Scientist: How does a binder grip a stretch of β-strands where greasy side chains sit among small serines and charged residues? It has to cover the nonpolar parts without leaving polar groups buried and unpaired. The target is a bacterial holo-[acyl-carrier-protein] synthase, and the binder is a nanobody, numbered sequentially along its chain.

Target sequence: MIKSGLSIVETKEIETLKPLEKFFTKSEIEESKRKIQSLAGKLAGKKSFLIAAGINNVDILNKIEIKKRSSGKPYIKINDFSIKKNLEEKCISISISHIEKFAVAFCLIYDKKETGIP

Starting nanobody: QVQLVESGGRLVQTGGSLRLSCAASGDTDSILVTGWFRQAPGKEREFVAAIAWIGGAPYYADSVAGRFTISRDNAKNTVALQMNSLKPEDTAIYYCAAISRGLGDIGFFYWGQGTQVTVSS

Structure prediction before any mutation:
């Protein structure tokens, strides 16, 4: 079974998020240098993951983190034990794009032996 | 490269319905997400709706939620936007958009040429 989530975040939304530490990890805030475009990408990525995972609790946004591989490809680090345990047999793919005042993110969650995924 | 061609825009009355279609061609196997944006005269382009290419849950802007429905036909490489209960503020050029697989953490973004929707009082 493949689950997906799509999130669109307007960059101005970041200006309303106070304190930032409720929505981002310290590492995410430092990496972004508090820039609204970068934070919007991370928020969109995390929201797309929550949608794909079927998680309705937004209070965990600072317990999940968007990180980058050396290639620049984003991935999600899950710091919450319960969520991490429930997804340990799944693959998680995330893509983040920016256009004008929006960040757009897409997340797929599927079984490790799933074939035919693009 | 992905090419997107919209169709279906026209004049409709307030309260009416309209269906937009977007045909994708080219490297369609690389597409992750398709959707619609719109731009009213004198305003910035705004998000309307989007759907994942595979396993698609739809996502809607608050202004259209409950009135618009996005759907995907993988066999025909098309995405459609069913617009119901149309209001004058829905008047805009509607653009089909796609995000494809790309290098690093940024996918490519493709746009169609747009189709005009006009909702009269």
């Amino acid at each position: 079974m493949i689950k997906s989530g799509l999130s669109i975040v307007e960059t101005k939304e970041i200006e309303t998020l106070k304190p930032l530490e409720k929505f981002f990890t310290k590492s995410e805030i430092e990496e972004s240098k508090r820039k609204i475009q970068s934070l919007a990408g991370k928020l969109a990525g995390k929201k797309s993951f929550l949608i794909a995972a079927g998680i309705n609790n937004v209070d965990i946004l600072n317990k999940i983190e968007i990180k980058k591989r050396s290639s620049g490809k984003p991935y999600i680090k899950i710091n919450d034990f319960s969520i991490k345990k429930n997804l340990e047999e799944k693959c998680i793919s995330i893509s983040i794009s920016h256009i004008e005042k929006f960040a757009v993110a897409f997340c797929l969650i599927y079984d490790k032996k799933e074939t035919g995924i693009p | 490269q992905v090419q997107l061609v919209e169709s279906g825009g026209r004049l409709v009355q307030t309260g009416g319905s309209l269906r937009l279609s977007c045909a994708a061609s080219g490297d369609t196997d690389s597409i992750l997400v398709t959707g619609w944006f719109r731009q009213a005269p004198g305003k910035e382009r705004e998000f309307v709706a989007a759907i994942a290419w595979i396993g698609g849950a739809p996502y809607y802007a608050d202004s259209v939620a409950g009135r618009f429905t996005i759907s995907r036909d993988n066999a025909k490489n098309t995405v459609a936007l069913q617009m119901n209960s149309l209001k004058p503020e829905d008047t805009a050029i509607y653009y089909c958009a796609a995000i494809s697989r790309g290098l690093g953490d940024i996918g490519f973004f493709y746009w169609g040429q747009g189709t005009q929707v006009t909702v009269s009082s």

Colleague: All structures and binding effects here are computed, and none is measured. The starting nanobody has no reliably predicted placement on the target. It is the current lead, and each mutant is built from and compared with the lead of the moment.

Scientist: Is predicted binding diminished with I99R, R101K, G107R and F109L, all in CDR3?

Colleague: Yes, diminished. The mutant adds positive charge and gives up an aromatic ring, but neither it nor the lead has a dependable pose, so contacts cannot explain the loss.

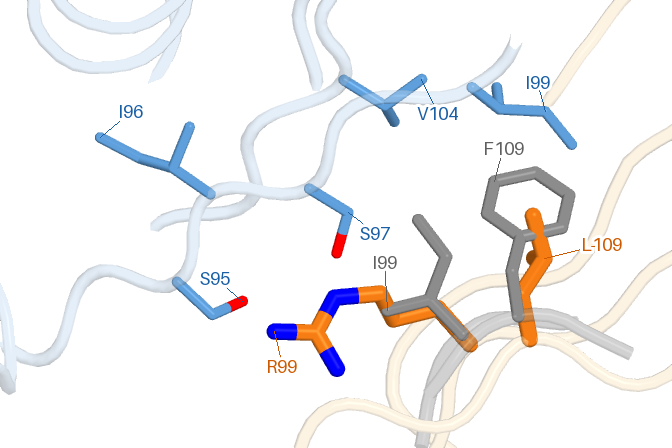
Binder replacements I99R and F109L with target S97, I99 and V104, showing old side chains in gray, new ones in orange and target residues in blue. Only one of the repeated predictions is pictured each time, with dashes for its possible hydrogen bonds; a bond that most other predictions lack is treated as absent in the text.

Scientist: Is modelled binding worse or better with A50W and Y59W in CDR2 and R101V in CDR3?

Colleague: Worse. CDR2 takes on bulky indole rings and CDR3 loses a charge. The placement remains uncertain, leaving no structural explanation.

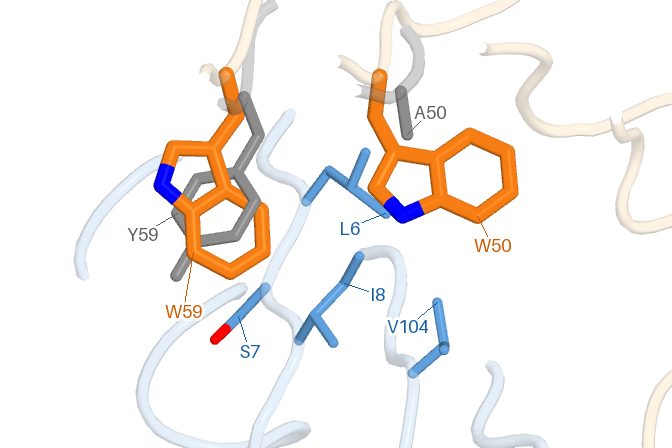
Binder Y59W and A50W with target L6, S7, I8 and V104.

Scientist: Suppose I claim that the CDR3 mutant with I99M and G107P binds about as well as the current lead. True or false?

Colleague: False; it is predicted to bind better, and it becomes the lead. A credible pose emerges, with binder M99 against target S97 and V104 and binder P107 against target S97. Flexible methionine may fit the strand surface better than branched isoleucine, and proline may steady the loop, but their effects cannot be separated.

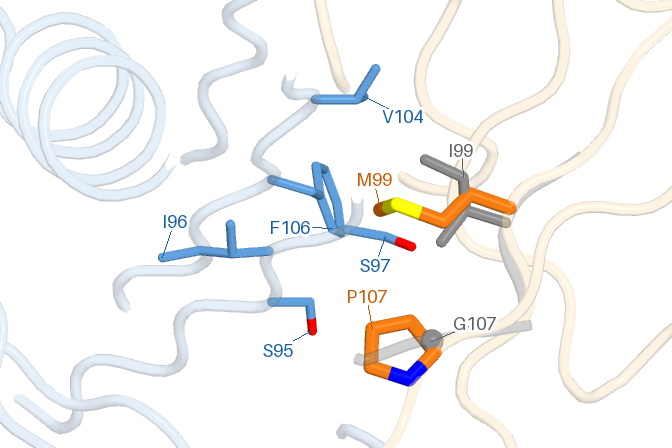
Binder I99M and G107P with target S95, S97, V104 and F106.

Scientist: Could you check whether L103R, D105E and I106R in CDR3 give the target a stronger partner?

Colleague: Yes, a stronger one in the prediction, so these carry forward. Binder D105 only grazes target K73, whereas the longer E105 lies against it, and the backbone of binder P107 gains a hydrogen bond to target S97. Binder positions 103 and 106 have no lasting contact before or after, so arginine may simply suit the solvent better there.

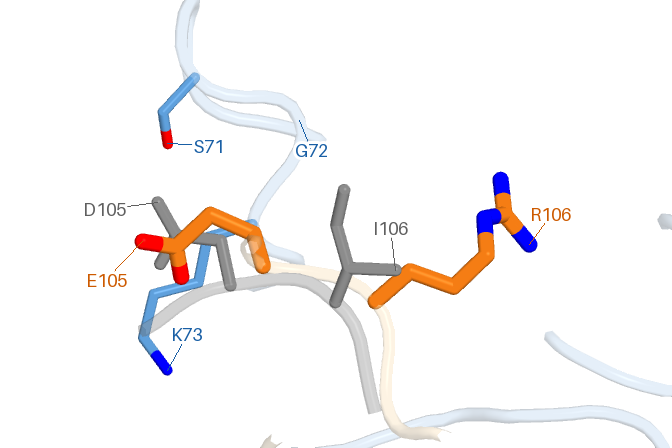
Binder D105E and I106R with target S71, G72 and K73.

Scientist: Is a mutant with Y59L in CDR2 and F109Y in CDR3 likely to gain or lose affinity?

Colleague: It is expected to lose affinity. Binder L59 still covers target L6, S7 and I8, but cannot make tyrosine's hydrogen bond to the I8 backbone. Binder F109 spans target S97, H98, I99 and V104, while Y109 keeps only I99. Either loss could matter, and new framework contacts with target I99 and K101 apparently do not compensate.

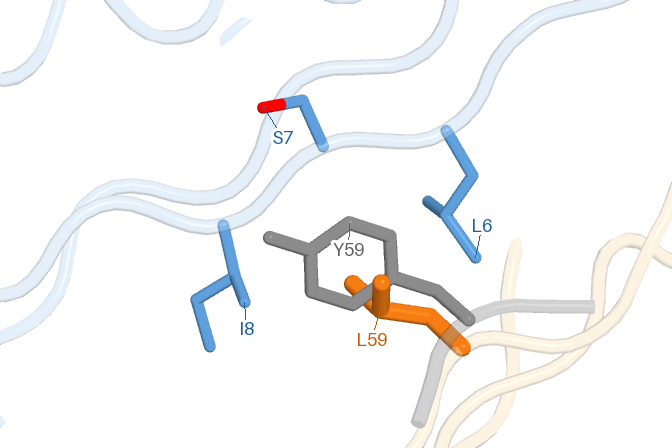
Binder Y59L with target L6, S7 and I8.

Scientist: Do L32V and V33I in CDR1, with A57G in CDR2, diminish predicted binding?

Colleague: Yes, severely, and the pose becomes unreliable. In the lead, binder V33 nestles against target L6 and F106, while binder L32 and A57 only skim the surface. The larger isoleucine might crowd that fit, or glycine might loosen CDR2, but both are conjecture.

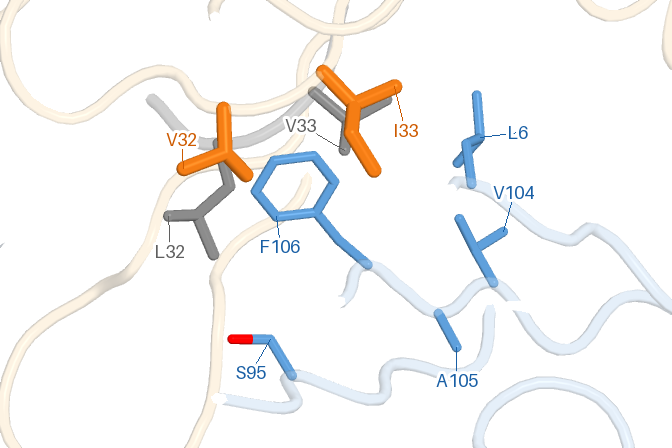
Binder V33I and L32V with target L6, S95, V104 and F106.

Scientist: Worse or better with A57P in CDR2 and M99I, E105D and P107G in CDR3?

Colleague: Far worse, by prediction, with no trustworthy placement. The CDR3 replacements restore starting residues where the lead has binder M99 on target V104, E105 on target K73 and P107 on target I96 and S97. Undoing those is a plausible cause, and says little about A57P itself.

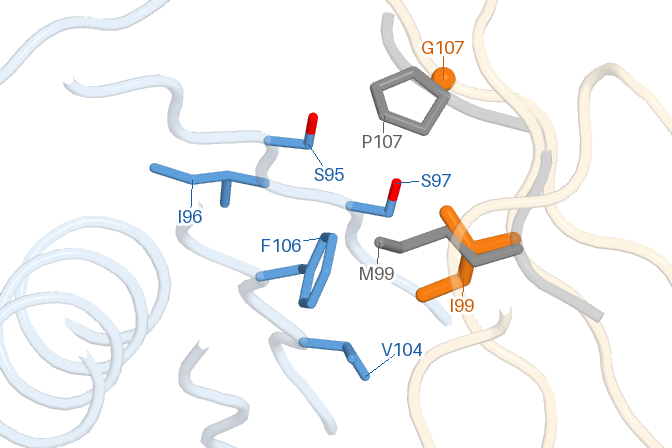
Binder M99I and P107G with target I96, S97 and V104.

Scientist: True or false: L32F in CDR1, I54V and G55K in CDR2 and F109Y in CDR3 leave binding about equal?

Colleague: False; modelled binding is worse. Binder F32 reaches target S95, I96, S97 and F106 more fully than leucine, V54 shifts from target L108 and P118 to F106, and K55 makes only glancing contact. Binder Y109 again retains just target I99, and binder P107 loses its hydrogen bond. The recurring retreat suggests that tyrosine's hydroxyl fits poorly here.

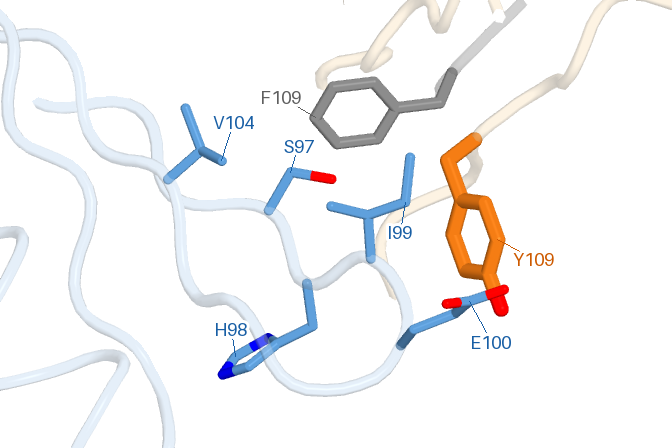
Binder F109Y with target S97, H98, I99 and V104.

Scientist: Does the target get a stronger partner from A50S in CDR2 with E105M and F109L in CDR3?

Colleague: No, a much weaker one is predicted, without a settled pose. The mutant puts a hydroxyl beside target L6 and I8, removes the acid next to target K73, and takes away the ring lying across target S97 to I99. Any of these could contribute.

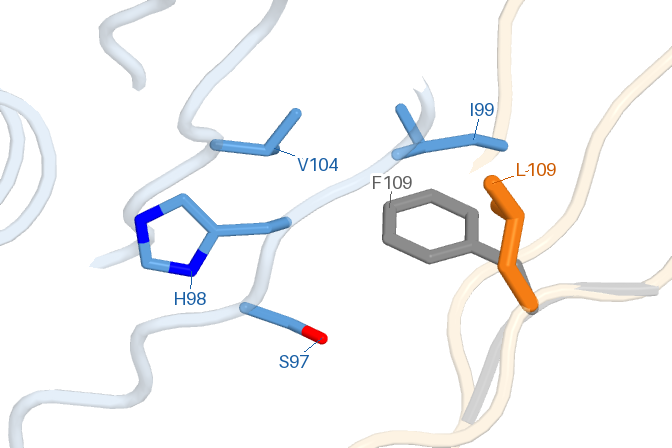
Binder F109L with target S97, H98, I99 and V104, the mutant being laid onto the earlier design's pose.

Scientist: Assess A50Y and Y59N in CDR2 with M99W in CDR3. Gain or loss?

Colleague: A large loss of affinity is expected, and no clear placement survives. Large rings replace binder A50, near target L6 and I8, and binder M99, against target V104, possibly overfilling those spaces. Asparagine also offers less surface than binder Y59 does to target L6, S7 and I8.

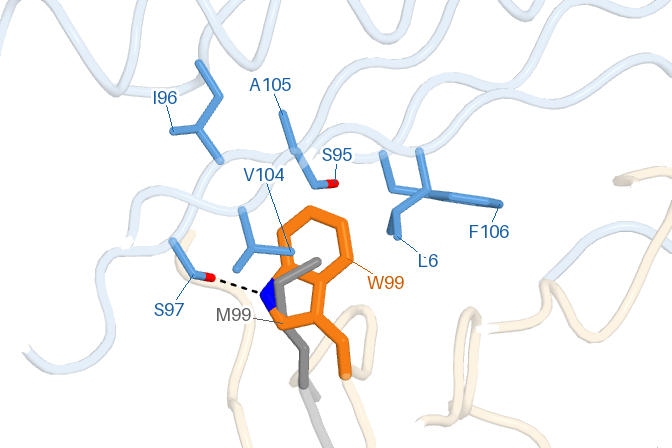
Binder M99W with target L6, S97, V104 and F106.

Scientist: Is binding diminished with A50L in CDR2 and E105S and F109D in CDR3?

Colleague: Yes, greatly in the prediction, and the pose is again uncertain. Aspartate would bring a charge to where binder F109 covers target I99 and V104, which is usually costly. The added bulk at binder 50 and the lost acid beside target K73 may share the blame.

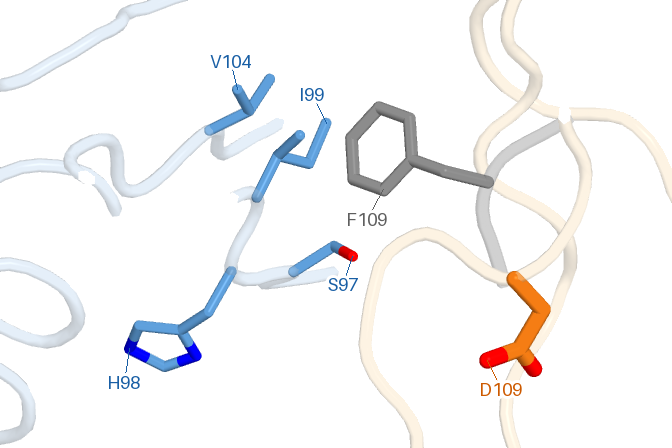
Binder F109D with target S97, H98, I99 and V104.

Scientist: Is binding worse or better with A57V in CDR2 and R101K and F109V in CDR3?

Colleague: Predicted worse. Binder V57 brushes target S4 and L6 just as alanine does, and binder K101 loses arginine's faint touch on target P118. Binder V109 reaches only target I99, and the bond from binder P107 to target S97 disappears. Hydrophobicity alone seems insufficient at binder 109; breadth probably matters too.

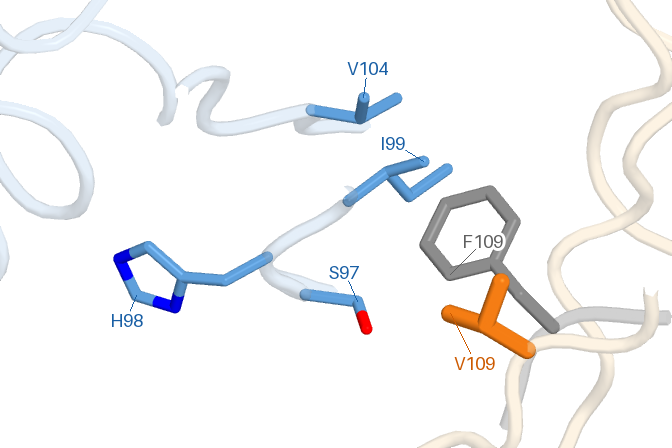
Binder F109V with target S97, H98, I99 and V104.

Scientist: My claim is that R101W with E105S, both in CDR3, roughly matches the current lead. True or false?

Colleague: False; computed binding is worse. Binder W101 rests more fully on target P118 than arginine does, and binder S105 keeps the contact with target K73 while adding a hydrogen bond to the target S71 backbone. These contacts do not explain the decline, though the lost charges might.

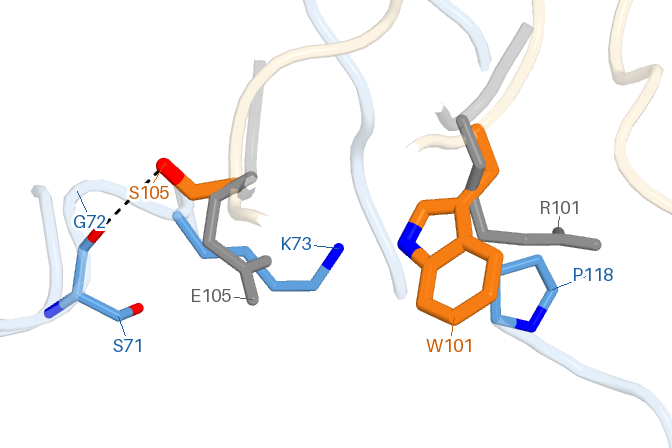
Binder E105S and R101W with target S71, K73 and P118.

Scientist: Could you check whether I51F, I54V and G56A in CDR2, with R101K in CDR3, make a stronger partner?

Colleague: No, the model gives a weaker one. Binder positions 51 and 56 lose their light contacts with target L6 and S4, and binder V54 trades target P118 for I2. Binder K101 bonds to the target P118 backbone, but binder Y59 loses its bond to target I8, and binder F47 leaves target F102. Reshaping CDR2 may disturb contacts beyond the replaced residues.

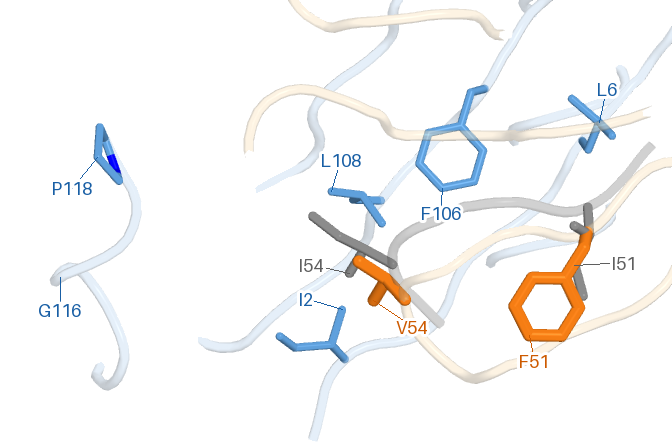
Binder I54V and I51F with target I2, L6, L108 and P118.

Scientist: Is affinity likely to rise or fall with D29F in CDR1 and W53Y and A57P in CDR2?

Colleague: It is predicted to rise, and this mutant becomes the lead. Binder W53 has no steady contact, whereas Y53 lies against target F106 and P118. Binder P57 meets target I51, and the backbones of binder G55 and G56 bond to target S4, although binder I54 leaves target L108 and P118. Binder 29 stays clear of the target. I infer a better-seated CDR2, without crediting any single replacement.

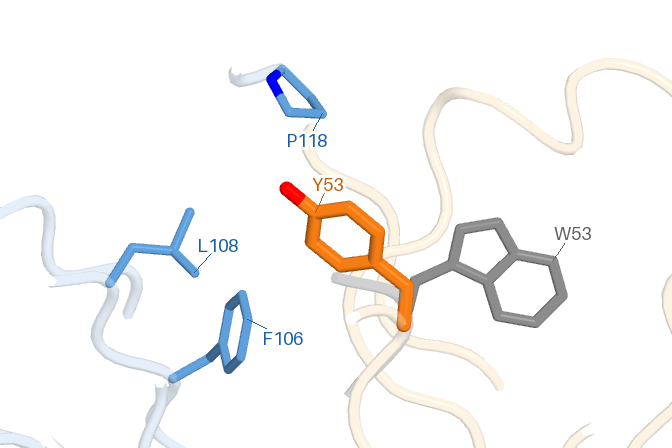
Binder W53Y with target F106, L108 and P118.

Scientist: Is binding diminished by I54Y in CDR2 with E105L and P107S in CDR3?

Colleague: Yes, sharply, as modelled. Binder I54 touches target I2 and bonds through its backbone to S4; Y54 sits on target F106 and L108 instead, while binder Y53 loses F106 and binder P57 loses target I51. The larger ring may displace its neighbours. Binder L105 only skims target S71, where glutamate sits firmly, and S107 keeps the backbone bond to target S97 but loses proline's nonpolar contacts.

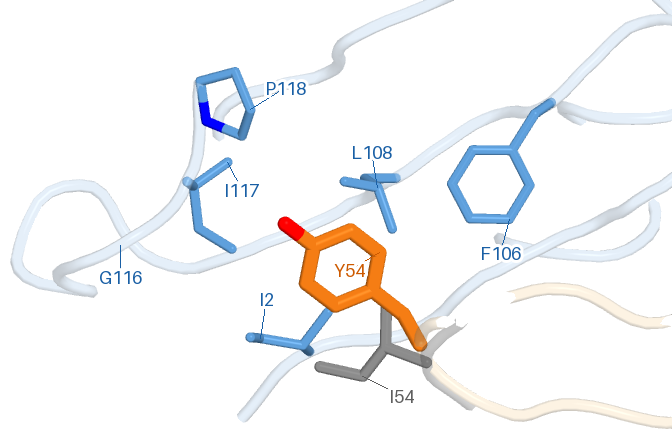
Binder I54Y with target I2, F106, L108 and P118.

Scientist: Worse or better with G55R and Y59H in CDR2 and P107L and F109W in CDR3?

Colleague: Far better in the prediction, so this is the new lead. Binder W109 covers target S97, I99 and V104 like phenylalanine, and adds hydrogen bonds to S97 and the H98 backbone. Binder L107 lies on target S95 and S97, giving up proline's backbone bond. Binder H59 preserves tyrosine's contacts and bond to target I8, and R55 keeps a backbone bond to target S4, though binder 54 and 56 lose theirs. An indole, both broad and able to donate a hydrogen bond, plausibly suits this mixed surface, but it is not tested alone.

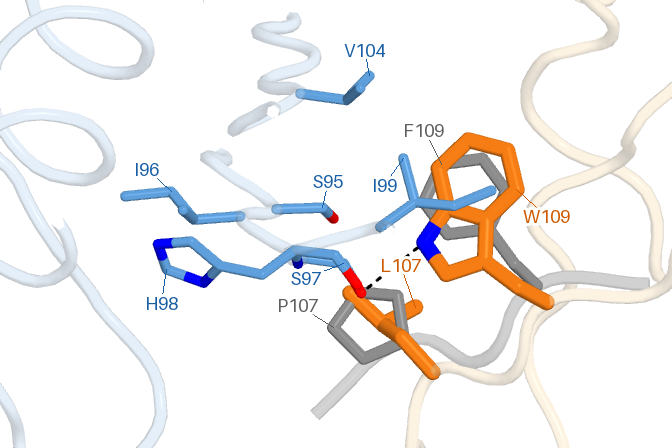
Binder F109W and P107L with target S95, S97, H98, I99 and V104.

Scientist: True or false: Y53A and H59Y in CDR2, with M99L and W109F in CDR3, bind about as well as the current lead?

Colleague: False; predicted binding is far worse. Binder A53 no longer reaches target F106 and P118, and binder F109 covers target S97, I99 and V104 without tryptophan's hydrogen bonds. Binder Y59 and L99 keep their predecessors' contacts, which casts suspicion on the other replacements.

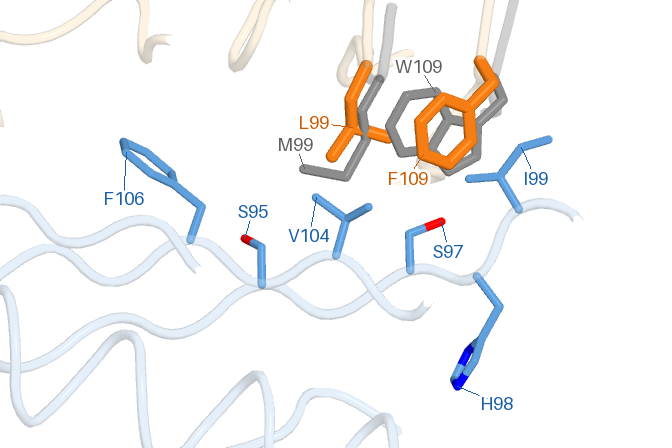
Binder W109F and M99L with target S97, H98, I99 and V104.

Scientist: Do H59Y in CDR2 and M99I and L107G in CDR3 give the target a stronger partner?

Colleague: No, a far weaker one is computed. Binder Y59 matches histidine's contacts, and binder I99 even adds target V104. But binder G107 replaces leucine's cover of target S95 and S97 with just a backbone bond, binder W109 loses its bond to S97, and binder Y53 leaves target P118. Binder 99 and 107 may help hold the tryptophan in place.

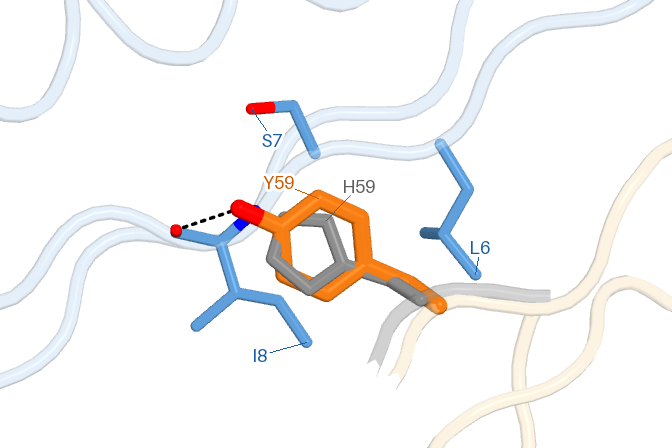
Binder H59Y with target L6, S7 and I8.

Scientist: Which design comes out best overall?

Colleague: The current lead, with a confidently modelled interface and far better predicted binding than the start. It carries D29F, W53Y, G55R, A57P, Y59H, I99M, L103R, D105E, I106R, G107L and F109W.

Final sequence: QVQLVESGGRLVQTGGSLRLSCAASGDTFSILVTGWFRQAPGKEREFVAAIAYIRGPPHYADSVAGRFTISRDNAKNTVALQMNSLKPEDTAIYYCAAMSRGRGERLFWYWGQGTQVTVSS

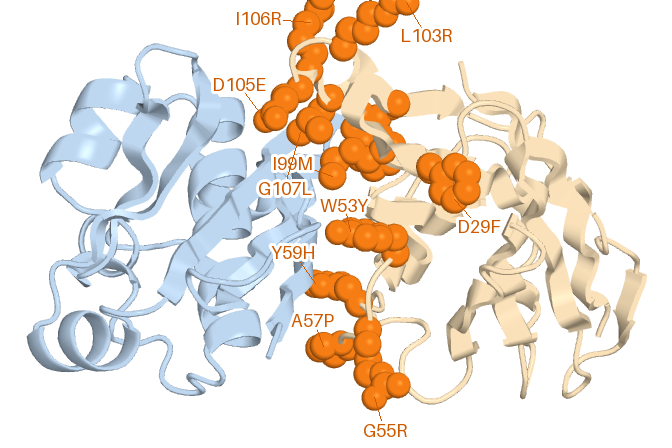
The whole final complex, with the target in pale blue, the binder in pale orange and side chains that differ from the start as orange spheres.

Scientist: What does this target want from a binder?

Colleague: The predictions favor nonpolar cover of its strands, with hydrogen bonds to the polar groups alongside. In CDR3, that means tryptophan at binder 109 over target S97 to I99 and V104, with methionine at 99 and leucine at 107 beside target S97. At binder 59, they favor a ring that can bond to the target I8 backbone, histidine in the best design. Binder V33, Y53 and I54 gather around target F106, while binder P57 meets target I51 and the R55 backbone holds target S4.

The unchanged framework takes part too. Binder F37, F47 and W111 cover target I8, I99 and F102 between them, and binder E44 and R45 form salt bridges with target K101 and E100.

Because the replacements come in groups, the cautions are inferences. The predictions disfavor small or charged residues, or tyrosine, at binder 109; glycine or serine at 107; losing the acid at 105 or the ring at 53 or 59; and extra bulk at 50 or 54.